The target is BrxF, a P-loop-containing protein of the BREX-3 system from Bacillaceae.

Target sequence: MEDTLLYKIESELKSIHMRRHQLLFVVSESFNRDISFIAKQIGIPNINLNYELSKVLKNIPAKKRHRNVSNSLKQIVREKNSTILVIDHIEILYDPQLQQDPVALLEDISRNYTLIVSWSGKTNGENLVYADQDHVEYYKRDKTDGVILSQ

Starting minibinder: NDLLEEFLEKIAEDFGVDESEDLKEIKAELKDFDFIFKNPKYVAILFAMLKKEYNRAKAAFGGKEPTIEEIIELLQNALARFAFRKDEIDEELQ

Computed backbone of the complex, before any changes:
């Protein structure tokens, strides 16, 4: 199982640097213990974004946090000193407090960094969806320039 | 810090984390959240959030004990949730 996902990731990584957005979404129904393991196997730094972003934003009043998300994320990424990263646990980006478009934000960063992103929501092969339509954190992106790997 | 050490003792006792290396790893995750460990009510709330998630994770895996890596992940998510809800938590403590 992990060998199959690892193979697919490695295959996509061979050409991803040629893309304008070096972005790979891994979509799985199981919560992505597999992606953490794979990051370790291939020696790629792993970011728990819920954790890393909250460490920065906790010092900023809630009403002002939305202004700081992009720059904070860029700094977190830069401080890993790698041009390729696994980003896990991105659910903080759906919080209405932050007023972010998660896929657009990740696309922006992926111009300069290769990002392997664990997506905890769903896909039809082209879209990325998080939560049910009635949920306050509902998010849908119809298309992305990122590559989507689903199981 | 007495509250931090009490928290680590509860983790060792309730989650079966016996190895000093594992507790040291957990302690490192708490470094940027010192404000929690200056308030015993915050520590109690954080531990309750973590224990709830630990029990949920254990039940989801048929009673199999979470690994140290899984416990650290649960802790990271609990810390994130606490930080984002701090104003709500303070309001409830009033």
């Amino acid at each position: 199982m992990e060998d199959t996902l690892l193979y697919k990731i490695e295959s996509e990584l061979k050409s991803i640097h040629m893309r304008r957005h070096q972005l790979l979404f891994v979509v799985s129904e199981s919560f992505n213990r597999d992606i953490s393991f794979i990051a370790k196997q291939i020696g790629i730094p792993n970011i728990n974004l819920n954790y890393e972003l909250s460490k920065v934003l906790k010092n900023i009043p809630a009403k002002k946090r939305h202004r700081n998300v992009s720059n904070s994320l860029k700094q977190i990424v830069r401080e890993k000193n790698s041009t390729i990263l696994v980003i896990d646990h991105i659910e903080i980006l759906y919080d209405p407090q932050l007023q972010q478009d998660p896929v657009a934000l990740l696309e922006d960063i992926s111009r300069n960094y290769t990002l392997i992103v664990s997506w905890s929501g769903k896909t039809n092969g082209e879209n990325l969806v998080y939560a049910d339509q009635d949920h306050v954190e509902y998010y849908k992106r119809d298309k992305t320039d990122g590559v989507i790997l689903s199981q | 810090n007495d509250l931090l050490e009490e928290f680590l003792e509860k983790i060792a006792e309730d989650f079966g984390v016996d190895e000093s290396e594992d507790l040291k790893e957990i302690k490192a995750e708490l470094k940027d959240f010192d404000f929690i460990f200056k308030n015993p009510k915050y520590v109690a709330i954080l531990f309750a959030m973590l224990k709830k998630e630990y029990n949920r994770a254990k039940a989801a895996f048929g009673g199999k004990e979470p690994t140290i890596e899984e416990i650290i992940e649960l802790l990271q998510n609990a810390l994130a949730r606490f930080a984002f809800r701090k104003d709500e938590i303070d309001e409830e403590l009033q």

All structures and binding effects described here are computed, not measured.

The first step changes the binder's glutamine 76 to tryptophan and phenylalanine 84 to glutamate, and predicted affinity decreases. Both sit in helix 5. In the starting design, Gln76 hydrogen-bonds to the target's Asn48 and lies against Tyr51, while Phe84 rests among the target's Leu57, Ile92, Asp95, Gln97 and Leu98. The variant cannot be placed reliably, so its contacts are unknown. A charge in that largely greasy patch could be costly, as could a bulky ring at 76, but the effects cannot be separated.

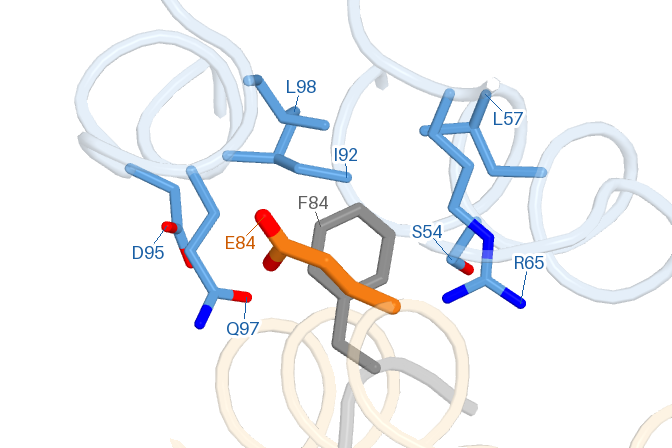
Phenylalanine 84 to glutamate near the target's Leu57, Ile92, Asp95 and Leu98, with the old side chain gray, the new one orange and target residues blue. Dashes in these pictures mark polar contacts in a single prediction; only those that persist from model to model count as bonds in the text.

Back on the starting design, alanine 83 to lysine is predicted to bind worse. Ala83, in helix 5, only grazes the target's Lys58 and Arg65. The variant has no dependable modelled position, but a long, positive side chain would plausibly be repelled by these positive neighbours.

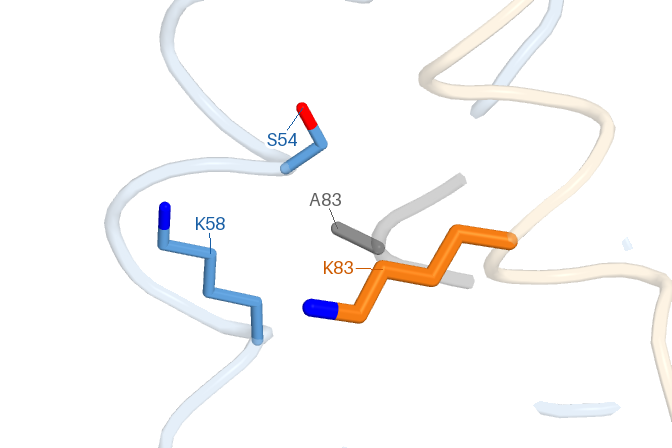
Alanine 83 to lysine, with the target's Ser54 and Lys58.

With asparagine 77 to lysine, also in helix 5, the modelled interaction gets weaker. Asn77 is just within reach of the target's Asn48, Asn50 and His89. How the variant sits is uncertain, though lysine may be too long for this polar cluster, and it cannot accept hydrogen bonds as an amide can.

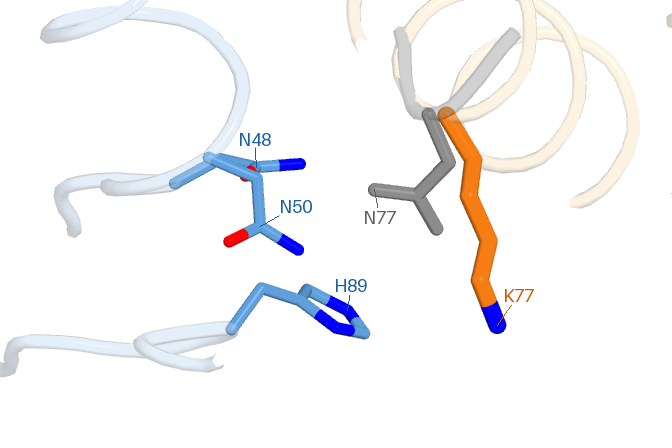
Asparagine 77 to lysine, laid onto the earlier design's pose beside the target's Asn48, Asn50 and His89.

Changing phenylalanine 33 to glutamate is expected to reduce affinity. From a binder loop, Phe33 leans on the target's Tyr51, Lys55 and Lys58. No trustworthy arrangement emerges for the variant. Although two lysines might seem to invite an acid, the ring's fit against the tyrosine and the lysines' hydrocarbon stems is probably worth more.

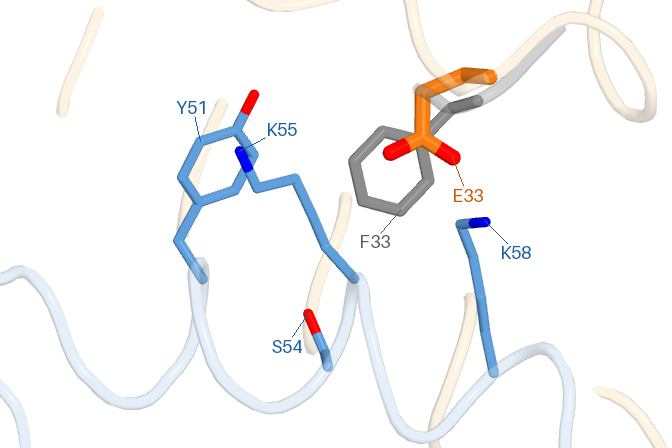
Phenylalanine 33 to glutamate, laid onto the earlier design's pose by the target's Tyr51, Lys55 and Lys58.

The next step combines glutamate 29 to asparagine with glutamate 73 to serine, and predicted affinity increases greatly. In helix 2, Asn29 keeps the hydrogen bonds and packing that Glu29 had with the target's Tyr51. In helix 5, Glu73 hydrogen-bonded to the target's His89 but sat close to the like charge of Asp88; Ser73 keeps the bond without the charge. Nearby, the binder's Asn77 gains hydrogen bonds to Asn50 and His89, and Gln76 settles against Asn48. Relief of repulsion is a plausible explanation, though neither replacement is tested alone. Both are carried forward in the best design so far.

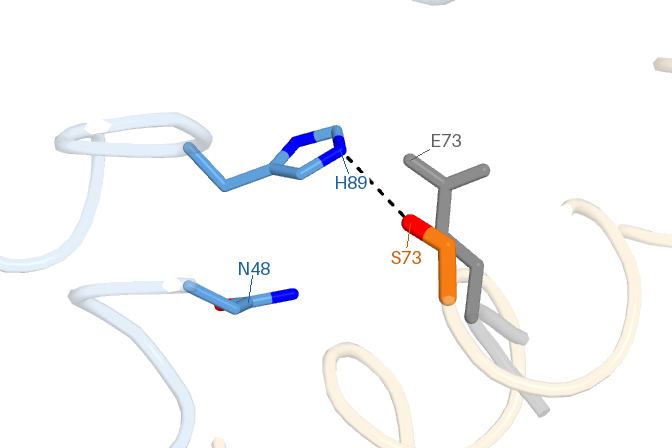
Glutamate 73 to serine, with the target's Asn48 and His89.

Pairing asparagine 77 to serine with phenylalanine 84 to isoleucine makes the modelled interaction much weaker. Asn77 was hydrogen-bonded to the target's Asn48, Asn50 and His89, and the shorter serine reaches only Asn50. Ile84 still meets Leu57 and Ile92 and adds backbone hydrogen bonds with Arg65 and Gln97, but leaves Asp95 and Leu98. The binder's Ser73 also loses its bond to His89, and Asn29 loses one to Tyr51. This step alone cannot assign the cost to either replacement.

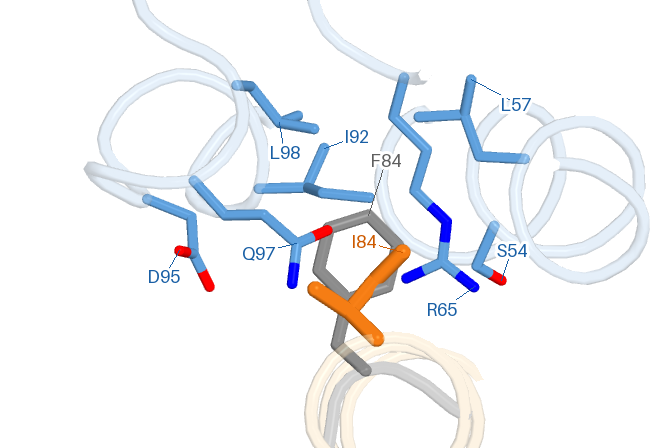
Phenylalanine 84 to isoleucine, with the target's Leu57, Arg65, Ile92 and Gln97.

A variant with serine 73 to histidine and glutamine 76 to valine is predicted to bind far worse. His73 keeps a hydrogen bond to the target's His89 and adds one to Asp34, while Val76 touches Asn50 and Tyr51 but cannot supply glutamine's bond to Asn48. The binder shifts on the target, breaking the hydrogen bonds from its Asn29 to Tyr51 and from its Asp32 to Lys58. The new contacts, including a salt bridge from the binder's Arg81 to Glu137, apparently do not compensate.

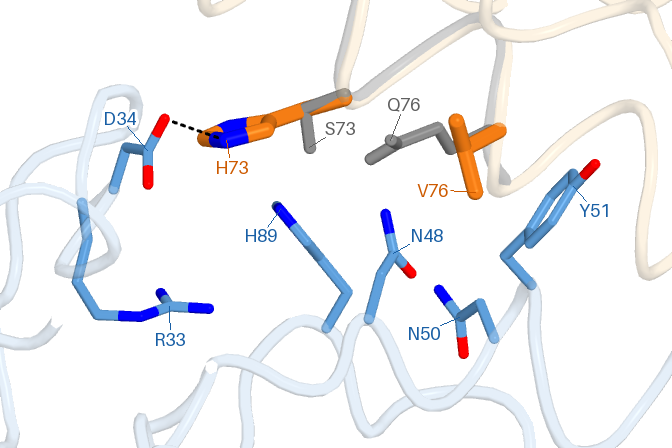
Serine 73 to histidine and glutamine 76 to valine, with the old binder laid onto the new pose near the target's Asp34, Asn48, Tyr51 and His89.

On its own, phenylalanine 84 to isoleucine is expected to enhance affinity. Ile84 gives up the ring's contacts with the target's Asp95 and Leu98, nestles against Ser54, Leu57 and Ile92, and makes backbone hydrogen bonds with Arg65 and Gln97. A compact hydrophobic side chain may let the helix sit more snugly here, even though the binder's Glu69 loses a salt bridge to Lys40. Ile84 joins the best design so far, and suspicion for the earlier paired loss falls on Ser77 or on the combination.

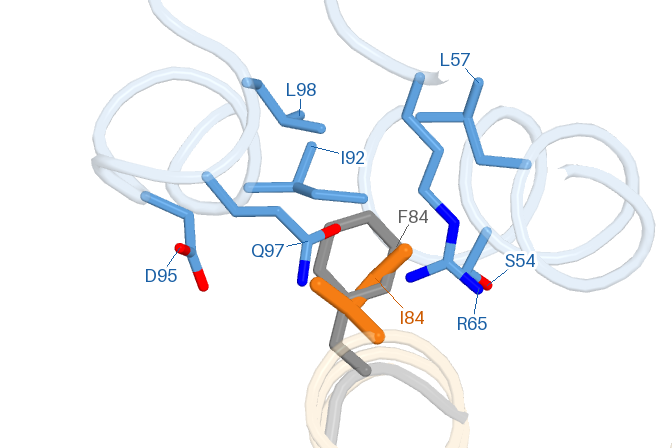
Phenylalanine 84 to isoleucine, with the target's Ser54, Leu57, Arg65, Ile92 and Gln97.

When lysine 64 goes to glutamate, predicted affinity increases. Lys64, in a binder loop, had no lasting contact with the target, whereas Glu64 forms a salt bridge with the target's Arg33. The binder's Phe61 also comes to lie against that arginine, and the bridge from Glu69 to Lys40 returns. Swapping a like charge for an opposite one near Arg33 probably explains the gain, and Glu64 is kept.

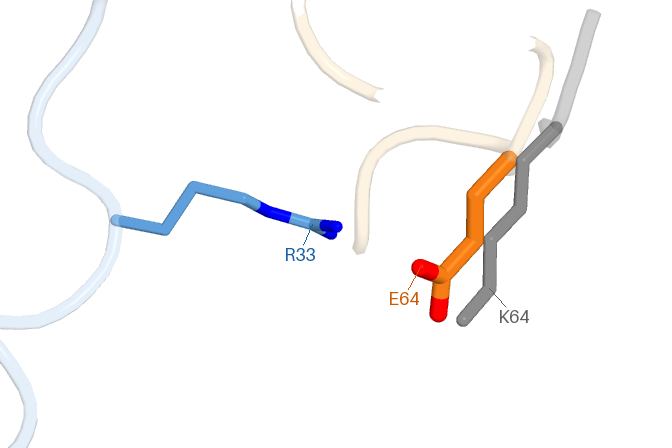
Lysine 64 to glutamate, with the target's Arg33.

Asparagine 77 to serine, now as a single replacement, is predicted to bind worse than the best design so far. Serine holds on to the target's Asn50 but drops the hydrogen bonds to Asn48 and His89, along with the packing against His89. With serine seemingly too short and lysine perhaps too long, asparagine appears to have the reach and bonding groups this cluster needs.

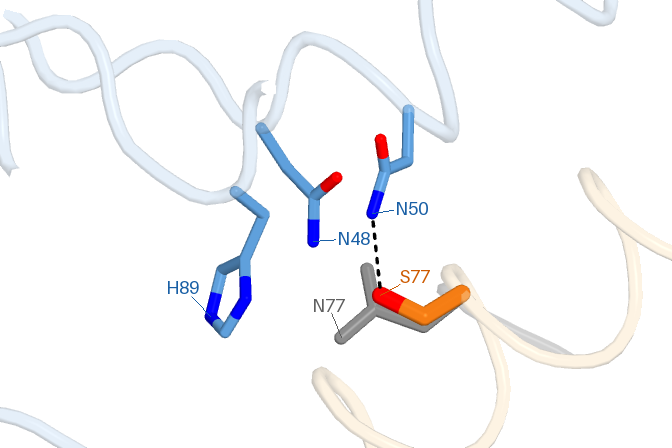
Asparagine 77 to serine, with the target's Asn48, Asn50 and His89.

The modelled interaction gets much weaker with glutamine 76 to methionine. Methionine is similar in size and still lies against the target's Asn48 and Tyr51, but it lacks the amide that hydrogen-bonded to Asn48. The binder's Asn77 loses its own bond to Asn48, and Asn29 no longer presses against Tyr51. Filling the space is apparently not enough: glutamine's polar tip seems to support the surrounding network.

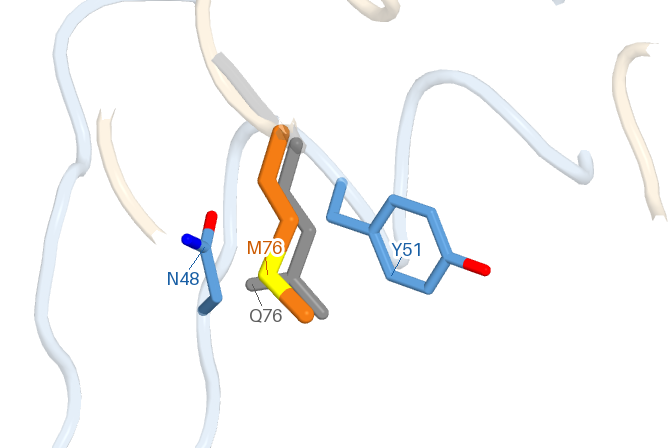
Glutamine 76 to methionine, with the target's Asn48 and Tyr51.

Together, phenylalanine 61 to leucine and asparagine 77 to serine are expected to reduce affinity. In helix 4, Leu61 touches the target's Phe31 and Arg33 just as Phe61 did, while Ser77 again bonds only to Asn50. The outcome resembles that of Ser77 alone, so leucine shows no clear effect, and a new salt bridge from the binder's Arg81 to Glu137 does not repair the loss.

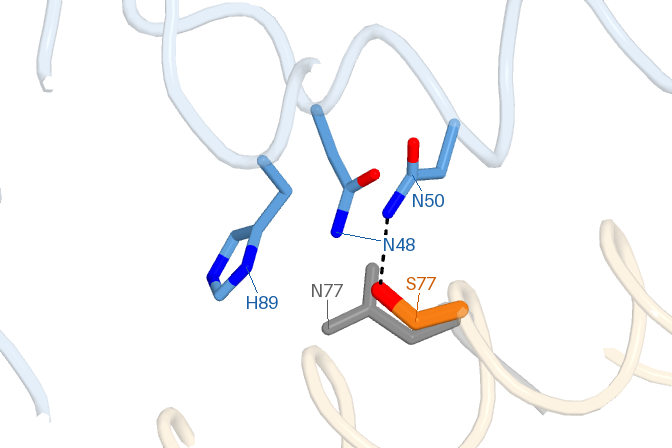
Asparagine 77 to serine, shown beside the target's Asn48, Asn50 and His89.

Aspartate 2 to lysine leaves predicted affinity about the same. Neither side chain makes lasting contact with the target from this spot in helix 1, which probably explains why reversing the charge matters so little. Asp2 stays.

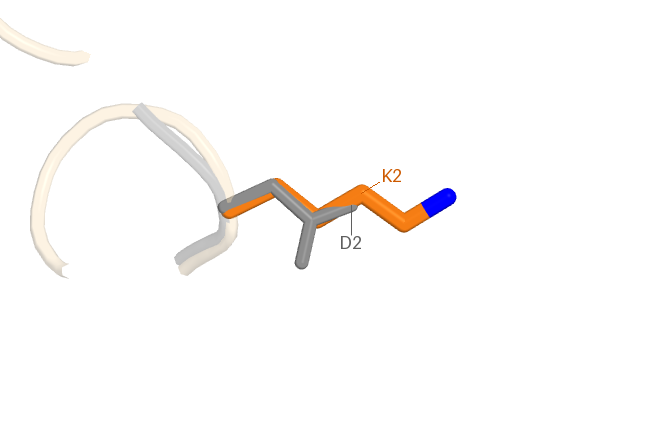
Aspartate 2 to lysine, with no target residue near enough to draw.

With phenylalanine 61 to leucine and glutamine 76 to tyrosine, predicted affinity decreases sharply. Leu61 keeps contact with the target's Arg33 but loses Phe31. Tyr76 lies against Asn48 and Tyr51 without glutamine's hydrogen bond, the binder's Asn77 loses its bonds to Asn48 and His89, and Asn29 loses a backbone bond to Tyr51. The resemblance to Met76 points toward position 76, though leucine may contribute.

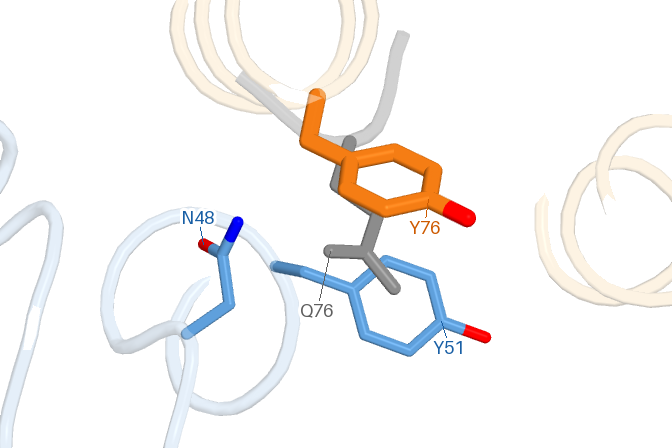
Glutamine 76 to tyrosine, with the target's Asn48 and Tyr51.

Combining glutamine 76 to methionine with alanine 80 to glycine is predicted to bind much worse. Met76 again cannot hydrogen-bond to the target's Asn48. Ala80, in helix 5, rested against Asn50, whereas glycine only brushes Asn50 and Ser54 and tends to destabilize helices. The binder's Arg85 also loses its salt bridge to Glu137. Because Met76 alone already causes a large predicted loss, glycine's share is unclear.

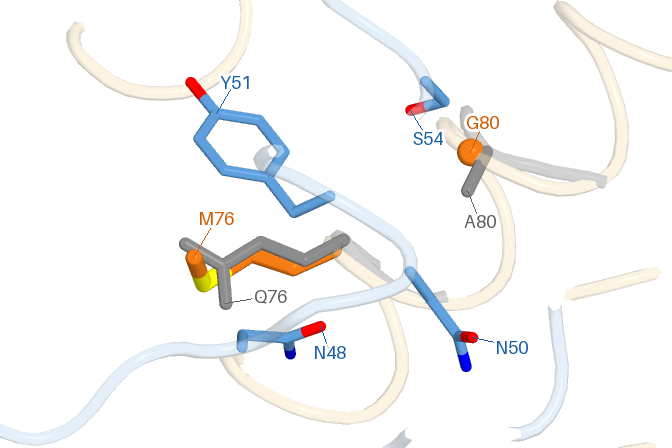
Glutamine 76 to methionine and alanine 80 to glycine, with the target's Asn48, Asn50, Tyr51 and Ser54.

The modelled interaction is essentially unchanged by phenylalanine 61 to tryptophan with arginine 85 to lysine. Trp61 keeps the contacts with the target's Phe31 and Arg33 and adds a hydrogen bond to the Phe31 backbone, while the binder's Arg56, Ala57 and Ala60 close in on Phe31. In helix 5, Lys85 preserves arginine's salt bridges to the target's Asp95 and Glu137. The contacts do not explain why the additions bring no gain, and neither replacement is kept.

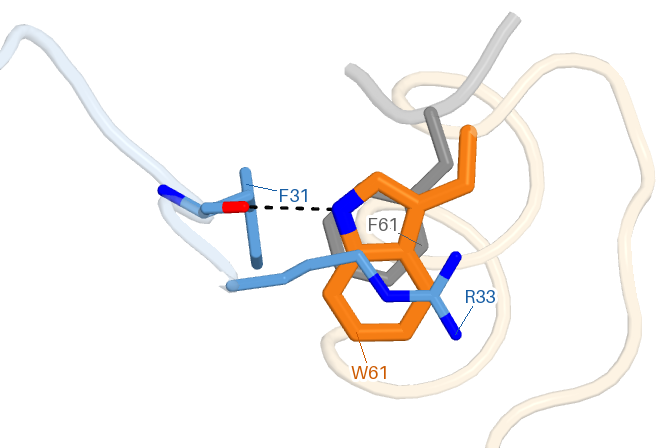
Phenylalanine 61 to tryptophan, with the target's Phe31 and Arg33.

Arginine 56 to lysine is expected to have little effect on affinity. This helix 4 position keeps its positive charge and has no persistent target contact before or after, so Arg56 remains.

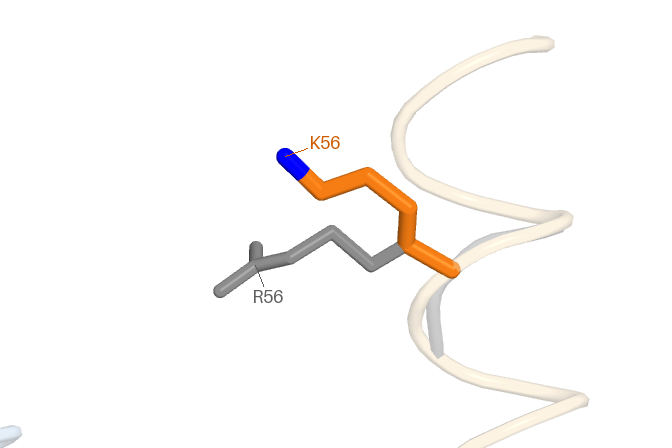
Arginine 56 to lysine, with no target residue close enough to show.

After aspartate 32 to serine, the design is predicted to bind about as well as the best design so far. In this loop, both residues lie against the target's Lys55 and make a backbone hydrogen bond with Lys58. Neither contact requires a negative charge, which may be why serine is tolerated. Asp32 is retained.

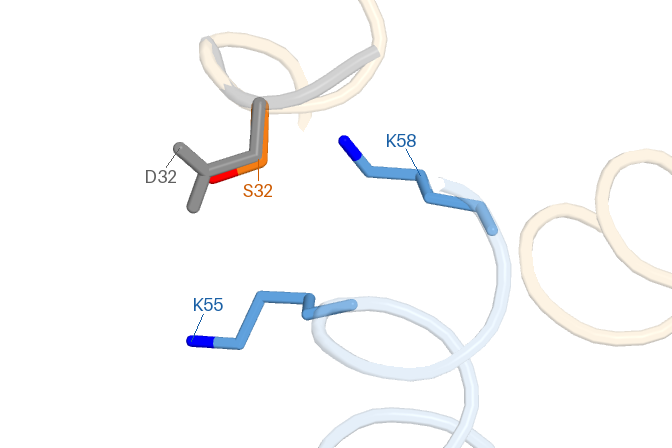
Aspartate 32 to serine, with the target's Lys55 and Lys58.

The best design overall carries glutamate 29 to asparagine, lysine 64 to glutamate, glutamate 73 to serine and phenylalanine 84 to isoleucine. It is predicted to bind far better than the starting design, with a confidently modelled interface.

Final sequence: NDLLEEFLEKIAEDFGVDESEDLKEIKANLKDFDFIFKNPKYVAILFAMLKKEYNRAKAAFGGEEPTIEEIISLLQNALARFAIRKDEIDEELQ

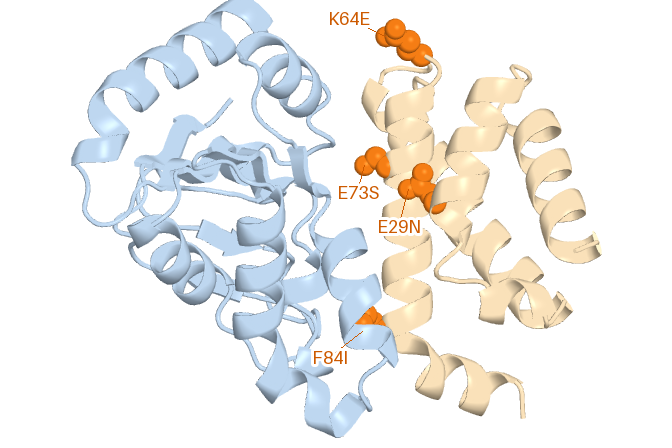
The final complex, with the target pale blue, the binder pale orange and the side chains that differ from the start as orange spheres.

The predictions favor a binder whose helix 5 meets the target's Asn48, Asn50 and His89 with well-fitted polar groups: glutamine at 76, asparagine at 77 and a small, neutral serine at 73, with alanine at 80 against Asn50. Further along, they favor a compact hydrophobic residue at 84 against the target's Leu57 and Ile92, and a positive residue at 85 facing Asp95 and Glu137.

Around that helix, the preferred design holds the target's Tyr51 with Asn29 and the aromatic Phe33, and covers Phe31 and Arg33 with a hydrophobic side chain at 61. Glutamates at binder positions 64 and 70 pair with Arg33, and one at 69 pairs with Lys40. Binder positions 2, 32 and 56 tolerate the replacements tried.

The predictions argue against giving up the amides at 76 and 77, placing lysine at 64 or 83 near the target's positive residues, and trading the ring at 33 for an acid. Acids at 73 and 84 also look best avoided, though that evidence comes only from paired replacements.